Substitutions in a Nanobody Against a Flavodoxin-like Domain

The starting design is a 121-residue nanobody (VHH), modelled with its CDR3 loop along a strand of the target, a flavodoxin-like domain-containing protein from Dikarya. All structures and outcomes are computed rather than measured, each effect resting on an assessment of a predicted interface.

Target sequence: MSIFRLVTVNTTPERAKRLIGRVAEGVKDRYTIVHAANADNIDDVKPTLEREQPDVLFTASMWTPEQAQEIVTIAKQTVPGIKTFSIPYGLHNERGPDAIVEFITENLPNILGPGTRSGL

Starting nanobody: QVQLQESGGGLVQPGGSLRLSCAASGRTSSIFAMSWFRQAPGKEREFVAVAFVSDGGTFYADSVQGRFTVSRDDAKNTVYLQMNSLKPEDTAVYYCAIVAGDSSGNFEYYWGQGTQVTVSA

Structure prediction before any mutation:
Amino acid sequence: MSIFRLVTVNTTPERAKRLIGRVAEGVKDRYTIVHAANADNIDDVKPTLEREQPDVLFTASMWTPEQAQEIVTIAKQTVPGIKTFSIPYGLHNERGPDAIVEFITENLPNILGPGTRSGL
Amino acid sequence: QVQLQESGGGLVQPGGSLRLSCAASGRTSSIFAMSWFRQAPGKEREFVAVAFVSDGGTFYADSVQGRFTVSRDDAKNTVYLQMNSLKPEDTAVYYCAIVAGDSSGNFEYYWGQGTQVTVSA
Repeated sequence: MSIFRLVTVNTTPERAKRLIGRVAEGVKDRYTIVHAANADNIDDVKPTLEREQPDVLFTASMWTPEQAQEIVTIAKQTVPGIKTFSIPYGLHNERGPDAIVEFITENLPNILGPGTRSGL
Repeated sequence: QVQLQESGGGLVQPGGSLRLSCAASGRTSSIFAMSWFRQAPGKEREFVAVAFVSDGGTFYADSVQGRFTVSRDDAKNTVYLQMNSLKPEDTAVYYCAIVAGDSSGNFEYYWGQGTQVTVSA
């Protein structure tokens, strides 16, 4: 079973921790997910990625398209080959945290590959 | 790649209406959200409205709630913004922005060149 390390970019670190914890629990039969860190602001993104060298970066729903693109640009320059995943502005406000967990969970095979099925 | 083309901007008097369109082409099967942002001269780009593809949900900025309606035509991969009761403060360049998957498995923002809306007597 492959281990995947994620960094979130979220002004609310405790919310990021709760959301990723729910994702990791929900997919534990297919993936091993580690929430390596959260960057609280754009200035922290580069040093956090240099330190953690994650497989995936998530931009949370509070970022505008310009801010999300800035974060993604930094991420791709800092960790070549990193996967990036931008949560749309407004998703949390419209649908709450459940929708974010669902969005991430449904798209993990596209980001990480099909995963490892448990049981033969 | 997703390509976006906005249209429908123009000059209108206060109290008038306009309908903006944004047509998406290219890799459209992975579009998750279709949204509108706007930028007035000397200001930062701000959120206006979003339509989510999966459940048809919508969300609006407080400043436009009740006056603007976002809608989609799935067959055409097009999002619309119906703008009613327009005010001078709605004057801006309006941008369509979408979140979509790419061939590498990333989910990122794409946006177009914008369309000008001017509300003036």

Numbering runs sequentially along each chain, without an antibody scheme. In CDR3, Phe107 pairs its backbone with target Thr84 and Ser86, Glu108 forms a salt bridge with target Lys76, and Tyr109 rests against target Pro65 and Ala68. The nanobody's Phe32, Ala33, Phe52 and Val99 surround target Pro88, while framework residues Phe37, Phe47 and Trp111 cover the patch around target Pro65 and Tyr89. Every substitution is made in the nanobody, and each variant is compared with its parent, the best design so far.

1. With glycine 56 to glutamate and phenylalanine 59 to alanine, both in CDR2, one would expect weaker binding than the parent's. Phe59 covers target Gly90, Asn93 and Glu94, whereas alanine reaches only the last, and Glu56 finds no lasting partner. The missing ring is a likely cause, although the two effects cannot be separated.

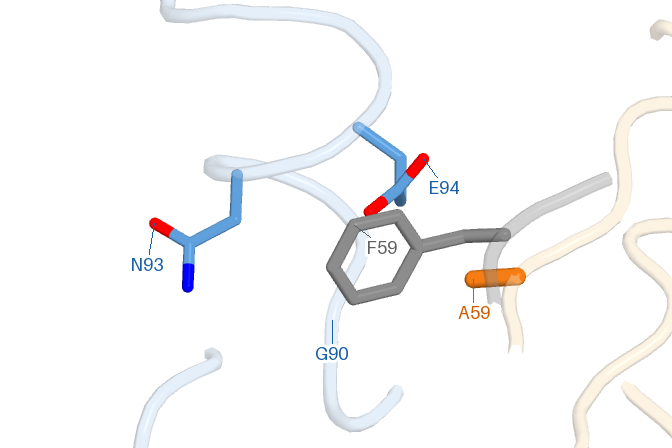
Phenylalanine 59 to alanine beside target Gly90, Asn93 and Glu94, with the old side chain gray, the new one orange and target residues blue. The close-ups each come from a single predicted structure, whose polar contacts are dashed; some don't hold up in repeat predictions, and the text doesn't count them.

2. After valine 99 to phenylalanine and glutamate 108 to valine in CDR3, the predicted interface is much less stable. Phe99 extends to target Ser86 and Phe103, but Val108 gives up the salt bridge to target Lys76 and the hydrogen bond to target Thr84. Phe107 also loses part of its backbone pairing, suggesting a disturbed loop.

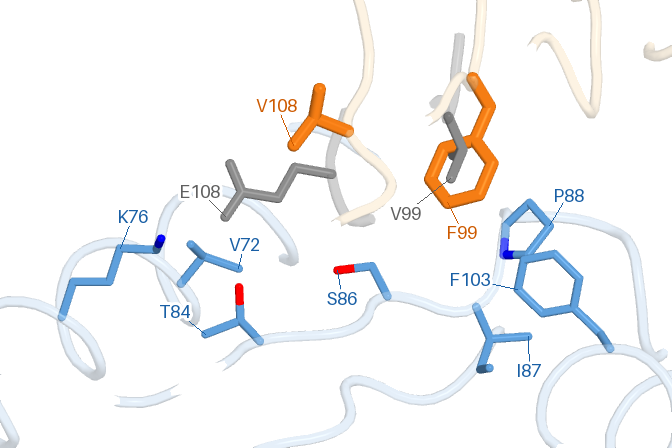
Valine 99 to phenylalanine and glutamate 108 to valine, with target Lys76, Thr84, Pro88 and Phe103.

3. With glycine 57 to asparagine in CDR2 and phenylalanine 107 to serine in CDR3, predicted binding suffers. Serine keeps the backbone pairing but cannot reach target Phe103 or Asn107. New contacts, including Asn57 against target Arg95, apparently fail to make up for the lost hydrophobic surface.

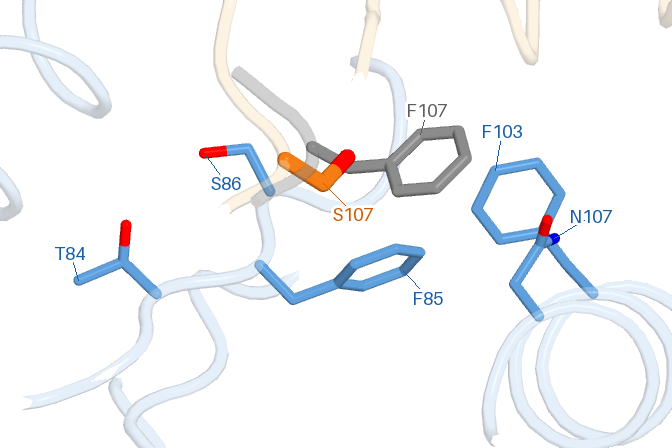
Phenylalanine 107 to serine, with target Phe85, Phe103 and Asn107.

4. One would expect the tyrosine 109 to arginine variant to bind far more weakly than the parent. The tyrosine lies against target Pro65, Ala68 and Ser86 and hydrogen-bonds to the backbone of target Tyr89. The variant cannot be placed reliably, so it is only an inference that a long, charged side chain fits poorly in this uncharged niche.

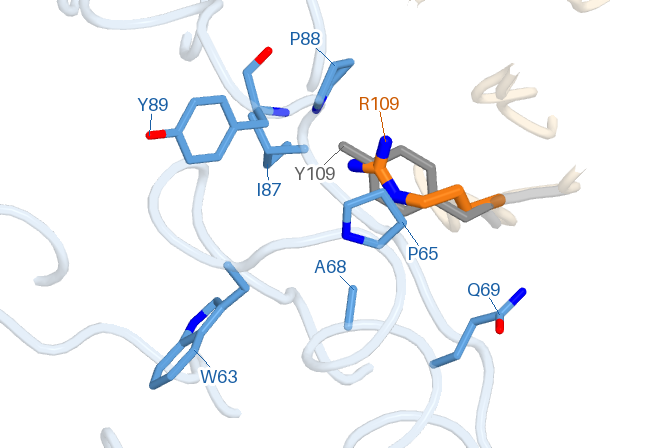
Tyrosine 109 to arginine, laid onto the parent's pose near target Pro65, Ala68 and Tyr89.

5. The modelled interface after phenylalanine 32 to isoleucine, in CDR1, is plausibly more stable. Isoleucine stays against target Phe103 but leaves target Pro88 and Leu91, while Phe107 shifts from target Asn107 to Asn110. These contacts do not clearly explain the gain, though a smaller side chain may ease crowding. This variant becomes the parent.

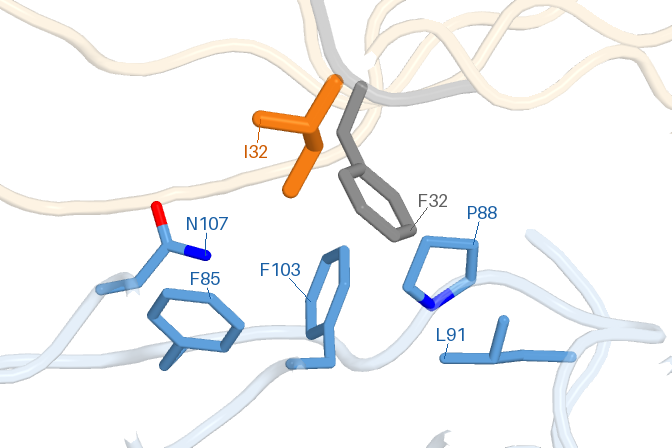
Phenylalanine 32 to isoleucine, with target Pro88, Leu91 and Phe103.

6. On changing aspartate 102 to isoleucine in CDR3, computed binding suffers. Neither side chain holds a persistent contact with the target, so the contacts leave the loss unexplained. Aspartate's negative charge may be useful near target Lys76.

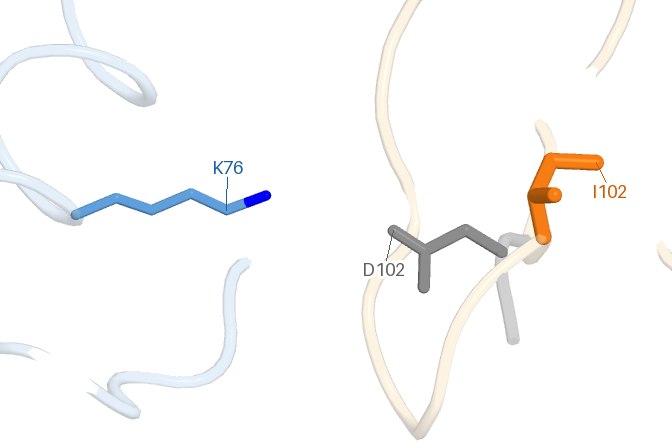
Aspartate 102 to isoleucine, with target Lys76.

7. With valine 99 to leucine and aspartate 102 to serine, one would expect much weaker binding. Leucine keeps target Pro88 and adds target Ser86, while position 102 remains unengaged. No lost attraction accounts for the drop, but either substitution might alter the shape of CDR3.

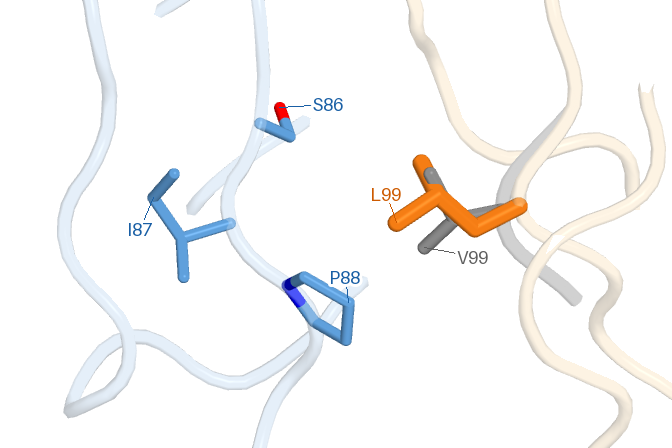
Valine 99 to leucine, with target Ser86, Ile87 and Pro88.

8. After aspartate 102 to threonine and asparagine 106 to arginine in CDR3, the predicted interface is far less stable. In the parent, Asn106 hydrogen-bonds to the backbone of target Thr84. The variant's placement is uncertain, but both substitutions make the loop more positive, which may be unfavorable near target Lys76 and Lys83.

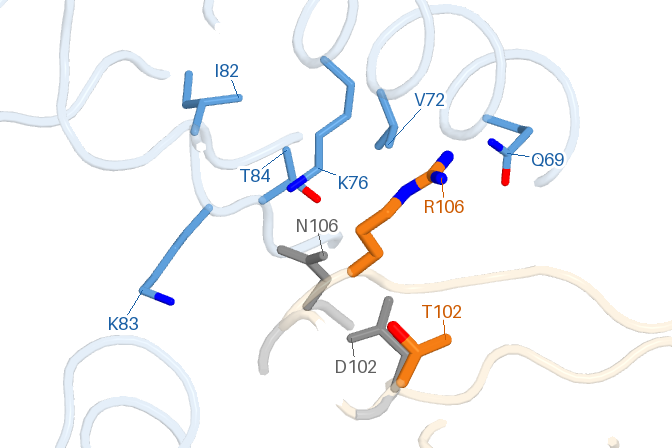
Aspartate 102 to threonine and asparagine 106 to arginine, with target Lys76, Lys83 and Thr84.

9. With isoleucine 32 to phenylalanine and valine 99 to alanine, modelled binding suffers greatly. Phe32 recovers its original contacts, while Ala99 only grazes target Pro88, against which valine sits closely. Undoing the earlier gain and shortening side chain 99 may both contribute.

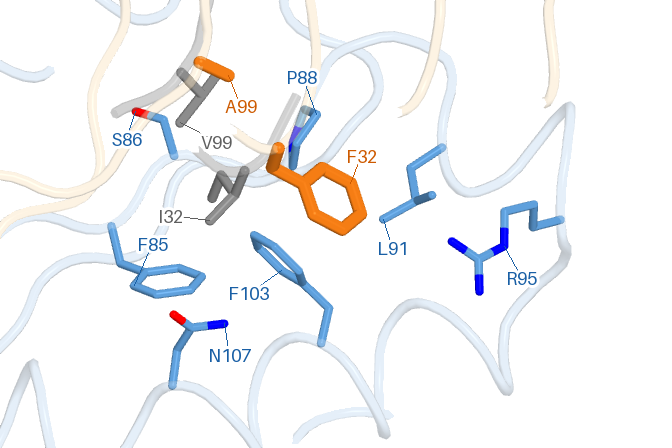
Isoleucine 32 to phenylalanine and valine 99 to alanine, with target Pro88, Leu91 and Phe103.

10. With phenylalanine 52 to leucine and threonine 58 to isoleucine in CDR2, one would expect tighter binding. Leu52 keeps target Leu91 and exchanges target Pro88 and Glu94 for target Phe103, which Ala33 now also meets. Ile58 merely brushes target Arg95, and Asp55 loses both its salt bridge to that residue and its unfavorable closeness to target Glu94. Better hydrophobic packing is a reasonable explanation, although neither substitution is tested alone. Both pass into the new parent.

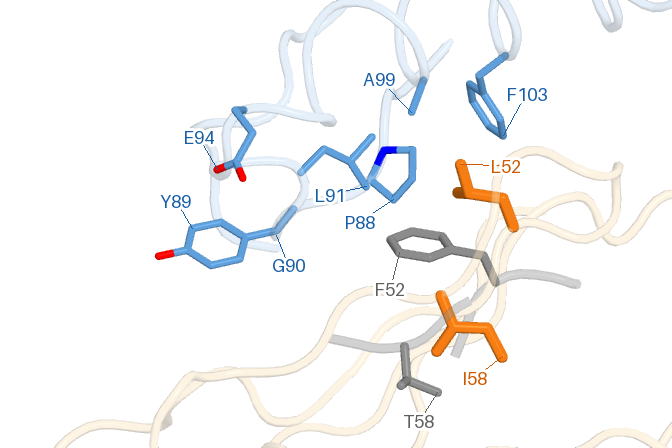
Phenylalanine 52 to leucine and threonine 58 to isoleucine, with target Leu91, Glu94 and Phe103.

11. The computed interface after valine 50 to aspartate, in CDR2, is much less stable. Valine rests on target Pro88, whereas aspartate forms a salt bridge with target Arg95. That ion pair probably cannot repay the cost of stripping water from a charge in a hydrophobic patch.

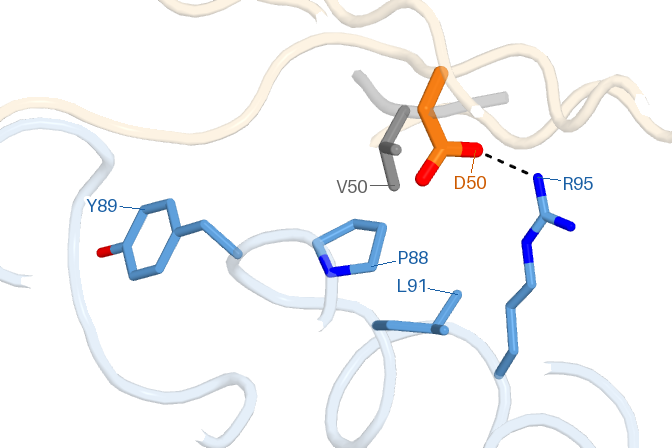
Valine 50 to aspartate, with target Pro88, Leu91 and Arg95.

12. On changing serine 54 to phenylalanine in CDR2, predicted binding suffers. A hydrogen bond to target Glu106 gives way to ring contacts with target Glu102, Phe103 and Glu106. Meanwhile Ala33 leaves target Phe103 and Val50 leaves target Pro88, suggesting that the bulky ring displaces its neighbors.

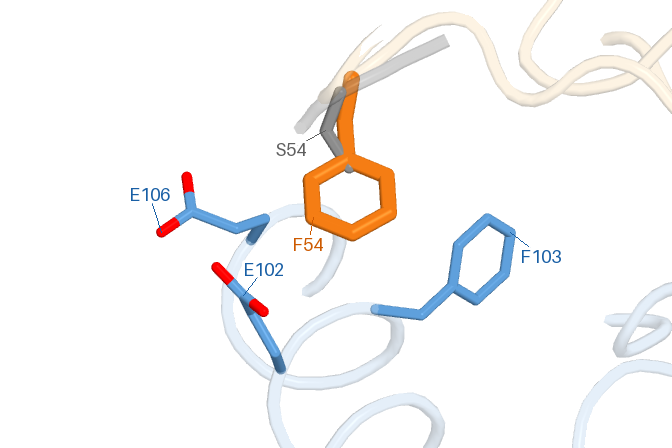
Serine 54 to phenylalanine, with target Glu102, Phe103 and Glu106.

13. With isoleucine 32 to phenylalanine alone, one would expect far weaker binding. In this parent, isoleucine nestles among target Phe85, Phe103 and Asn107, but phenylalanine keeps no stable contact. The site appears to suit a compact, branched side chain better than a ring.

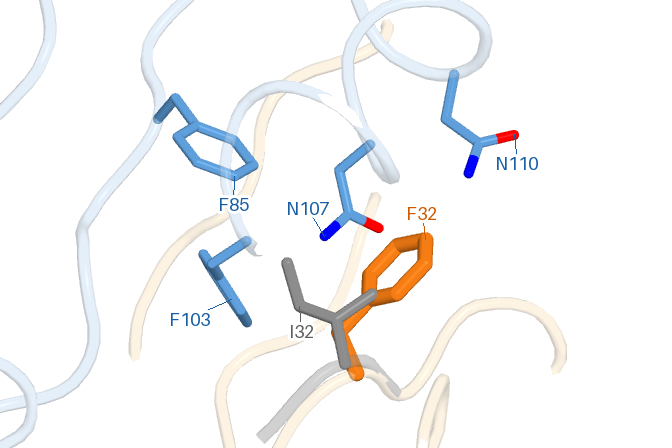
Isoleucine 32 to phenylalanine, with target Phe85, Phe103 and Asn107.

14. After phenylalanine 59 to valine and phenylalanine 107 to glycine, the modelled interface is much less stable. Phe59 spans target Leu91, Asn93, Arg95, Gly96 and Ala99, of which valine retains only Arg95. Gly107 preserves the backbone pairing but abandons target Phe85, Asn110 and Ile111. Either lost ring could be responsible, or both.

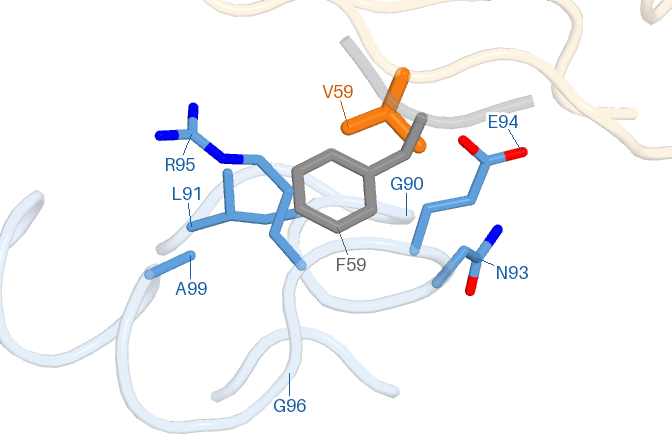
Phenylalanine 59 to valine, with target Leu91, Asn93, Arg95, Gly96 and Ala99.

15. With leucine 52 to tryptophan and glutamate 108 to valine, computed binding suffers severely. The variant has no dependable placement from which to read contacts. Tryptophan may be too large for the space by target Leu91 and Phe103, and valine cannot reproduce glutamate's polar bonds to target Lys76 and Thr84.

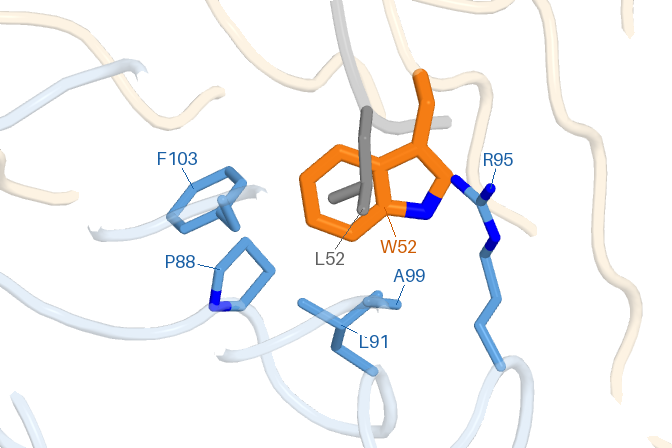
Leucine 52 to tryptophan, with target Pro88, Leu91 and Phe103.

16. One would expect the tyrosine 109 to histidine variant to bind about as tightly as the parent. Histidine stays against target Pro65 but loses the other contacts, including the hydrogen bond to target Tyr89. Given the arginine result, a flat ring may be the main requirement here. The parent keeps tyrosine.

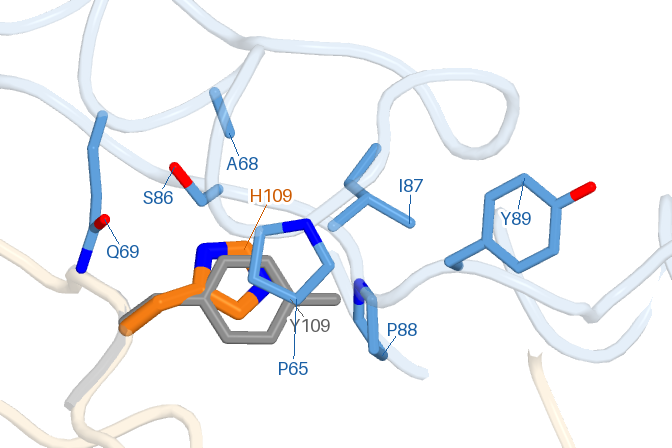
Tyrosine 109 to histidine, with target Pro65, Ala68, Ser86 and Tyr89.

17. After serine 54 to isoleucine in CDR2 and glycine 105 to alanine in CDR3, the predicted interface is about as stable as before. Ile54 touches target Glu106 without hydrogen-bonding, which suggests that the bond is dispensable. Ala105, like glycine, only skims the target near its Lys83 and Asn110. Neither substitution is carried forward.

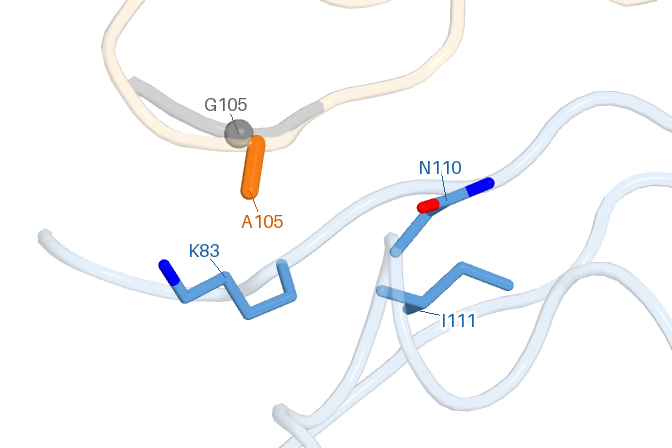
Glycine 105 to alanine, with target Lys83, Asn110 and Ile111.

The best design overall is variant 10, carrying phenylalanine 32 to isoleucine, phenylalanine 52 to leucine and threonine 58 to isoleucine. It is predicted to bind far better than the starting design, and its interface is modelled with confidence.

Final nanobody: QVQLQESGGGLVQPGGSLRLSCAASGRTSSIIAMSWFRQAPGKEREFVAVALVSDGGIFYADSVQGRFTVSRDDAKNTVYLQMNSLKPEDTAVYYCAIVAGDSSGNFEYYWGQGTQVTVSA

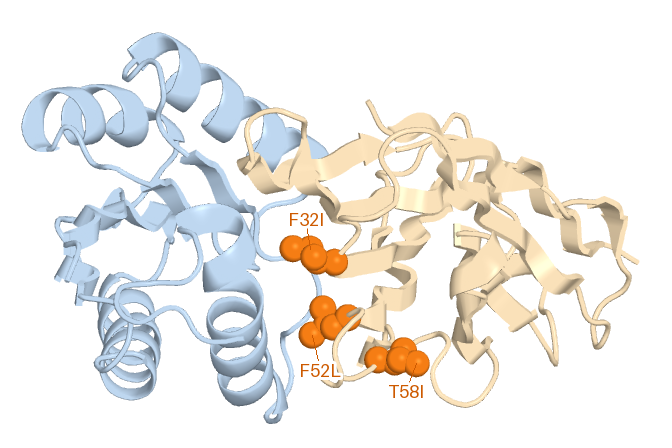
The final complex, with the target pale blue, the nanobody pale orange and the side chains that differ from the start as orange spheres.

Against this target, the predictions favor medium-sized aliphatic side chains on the hydrophobic surface formed by target Phe85, Pro88, Leu91 and Phe103. The nanobody supplies Ile32, Val50, Leu52 and Val99, the first two supported by single substitutions. The predictions also favor a CDR3 paired with the target strand at Thr84 and Ser86, with the loop's Asn106 bonded to that strand and its acidic Asp102 and Glu108 facing target Lys76. Broad aromatic side chains appear useful at nanobody positions 59 and 107, although the evidence there, as at 106 and 108, comes from paired substitutions. Position 109 accepts tyrosine or histidine against target Pro65, alongside the framework aromatics, which remain untested.

In the nanobody, the predictions disfavor phenylalanine at 32 or 54, aspartate at 50, isoleucine at 102 and arginine at 109. Less directly, they argue against resizing Val99, enlarging Leu52 or making CDR3 more positive.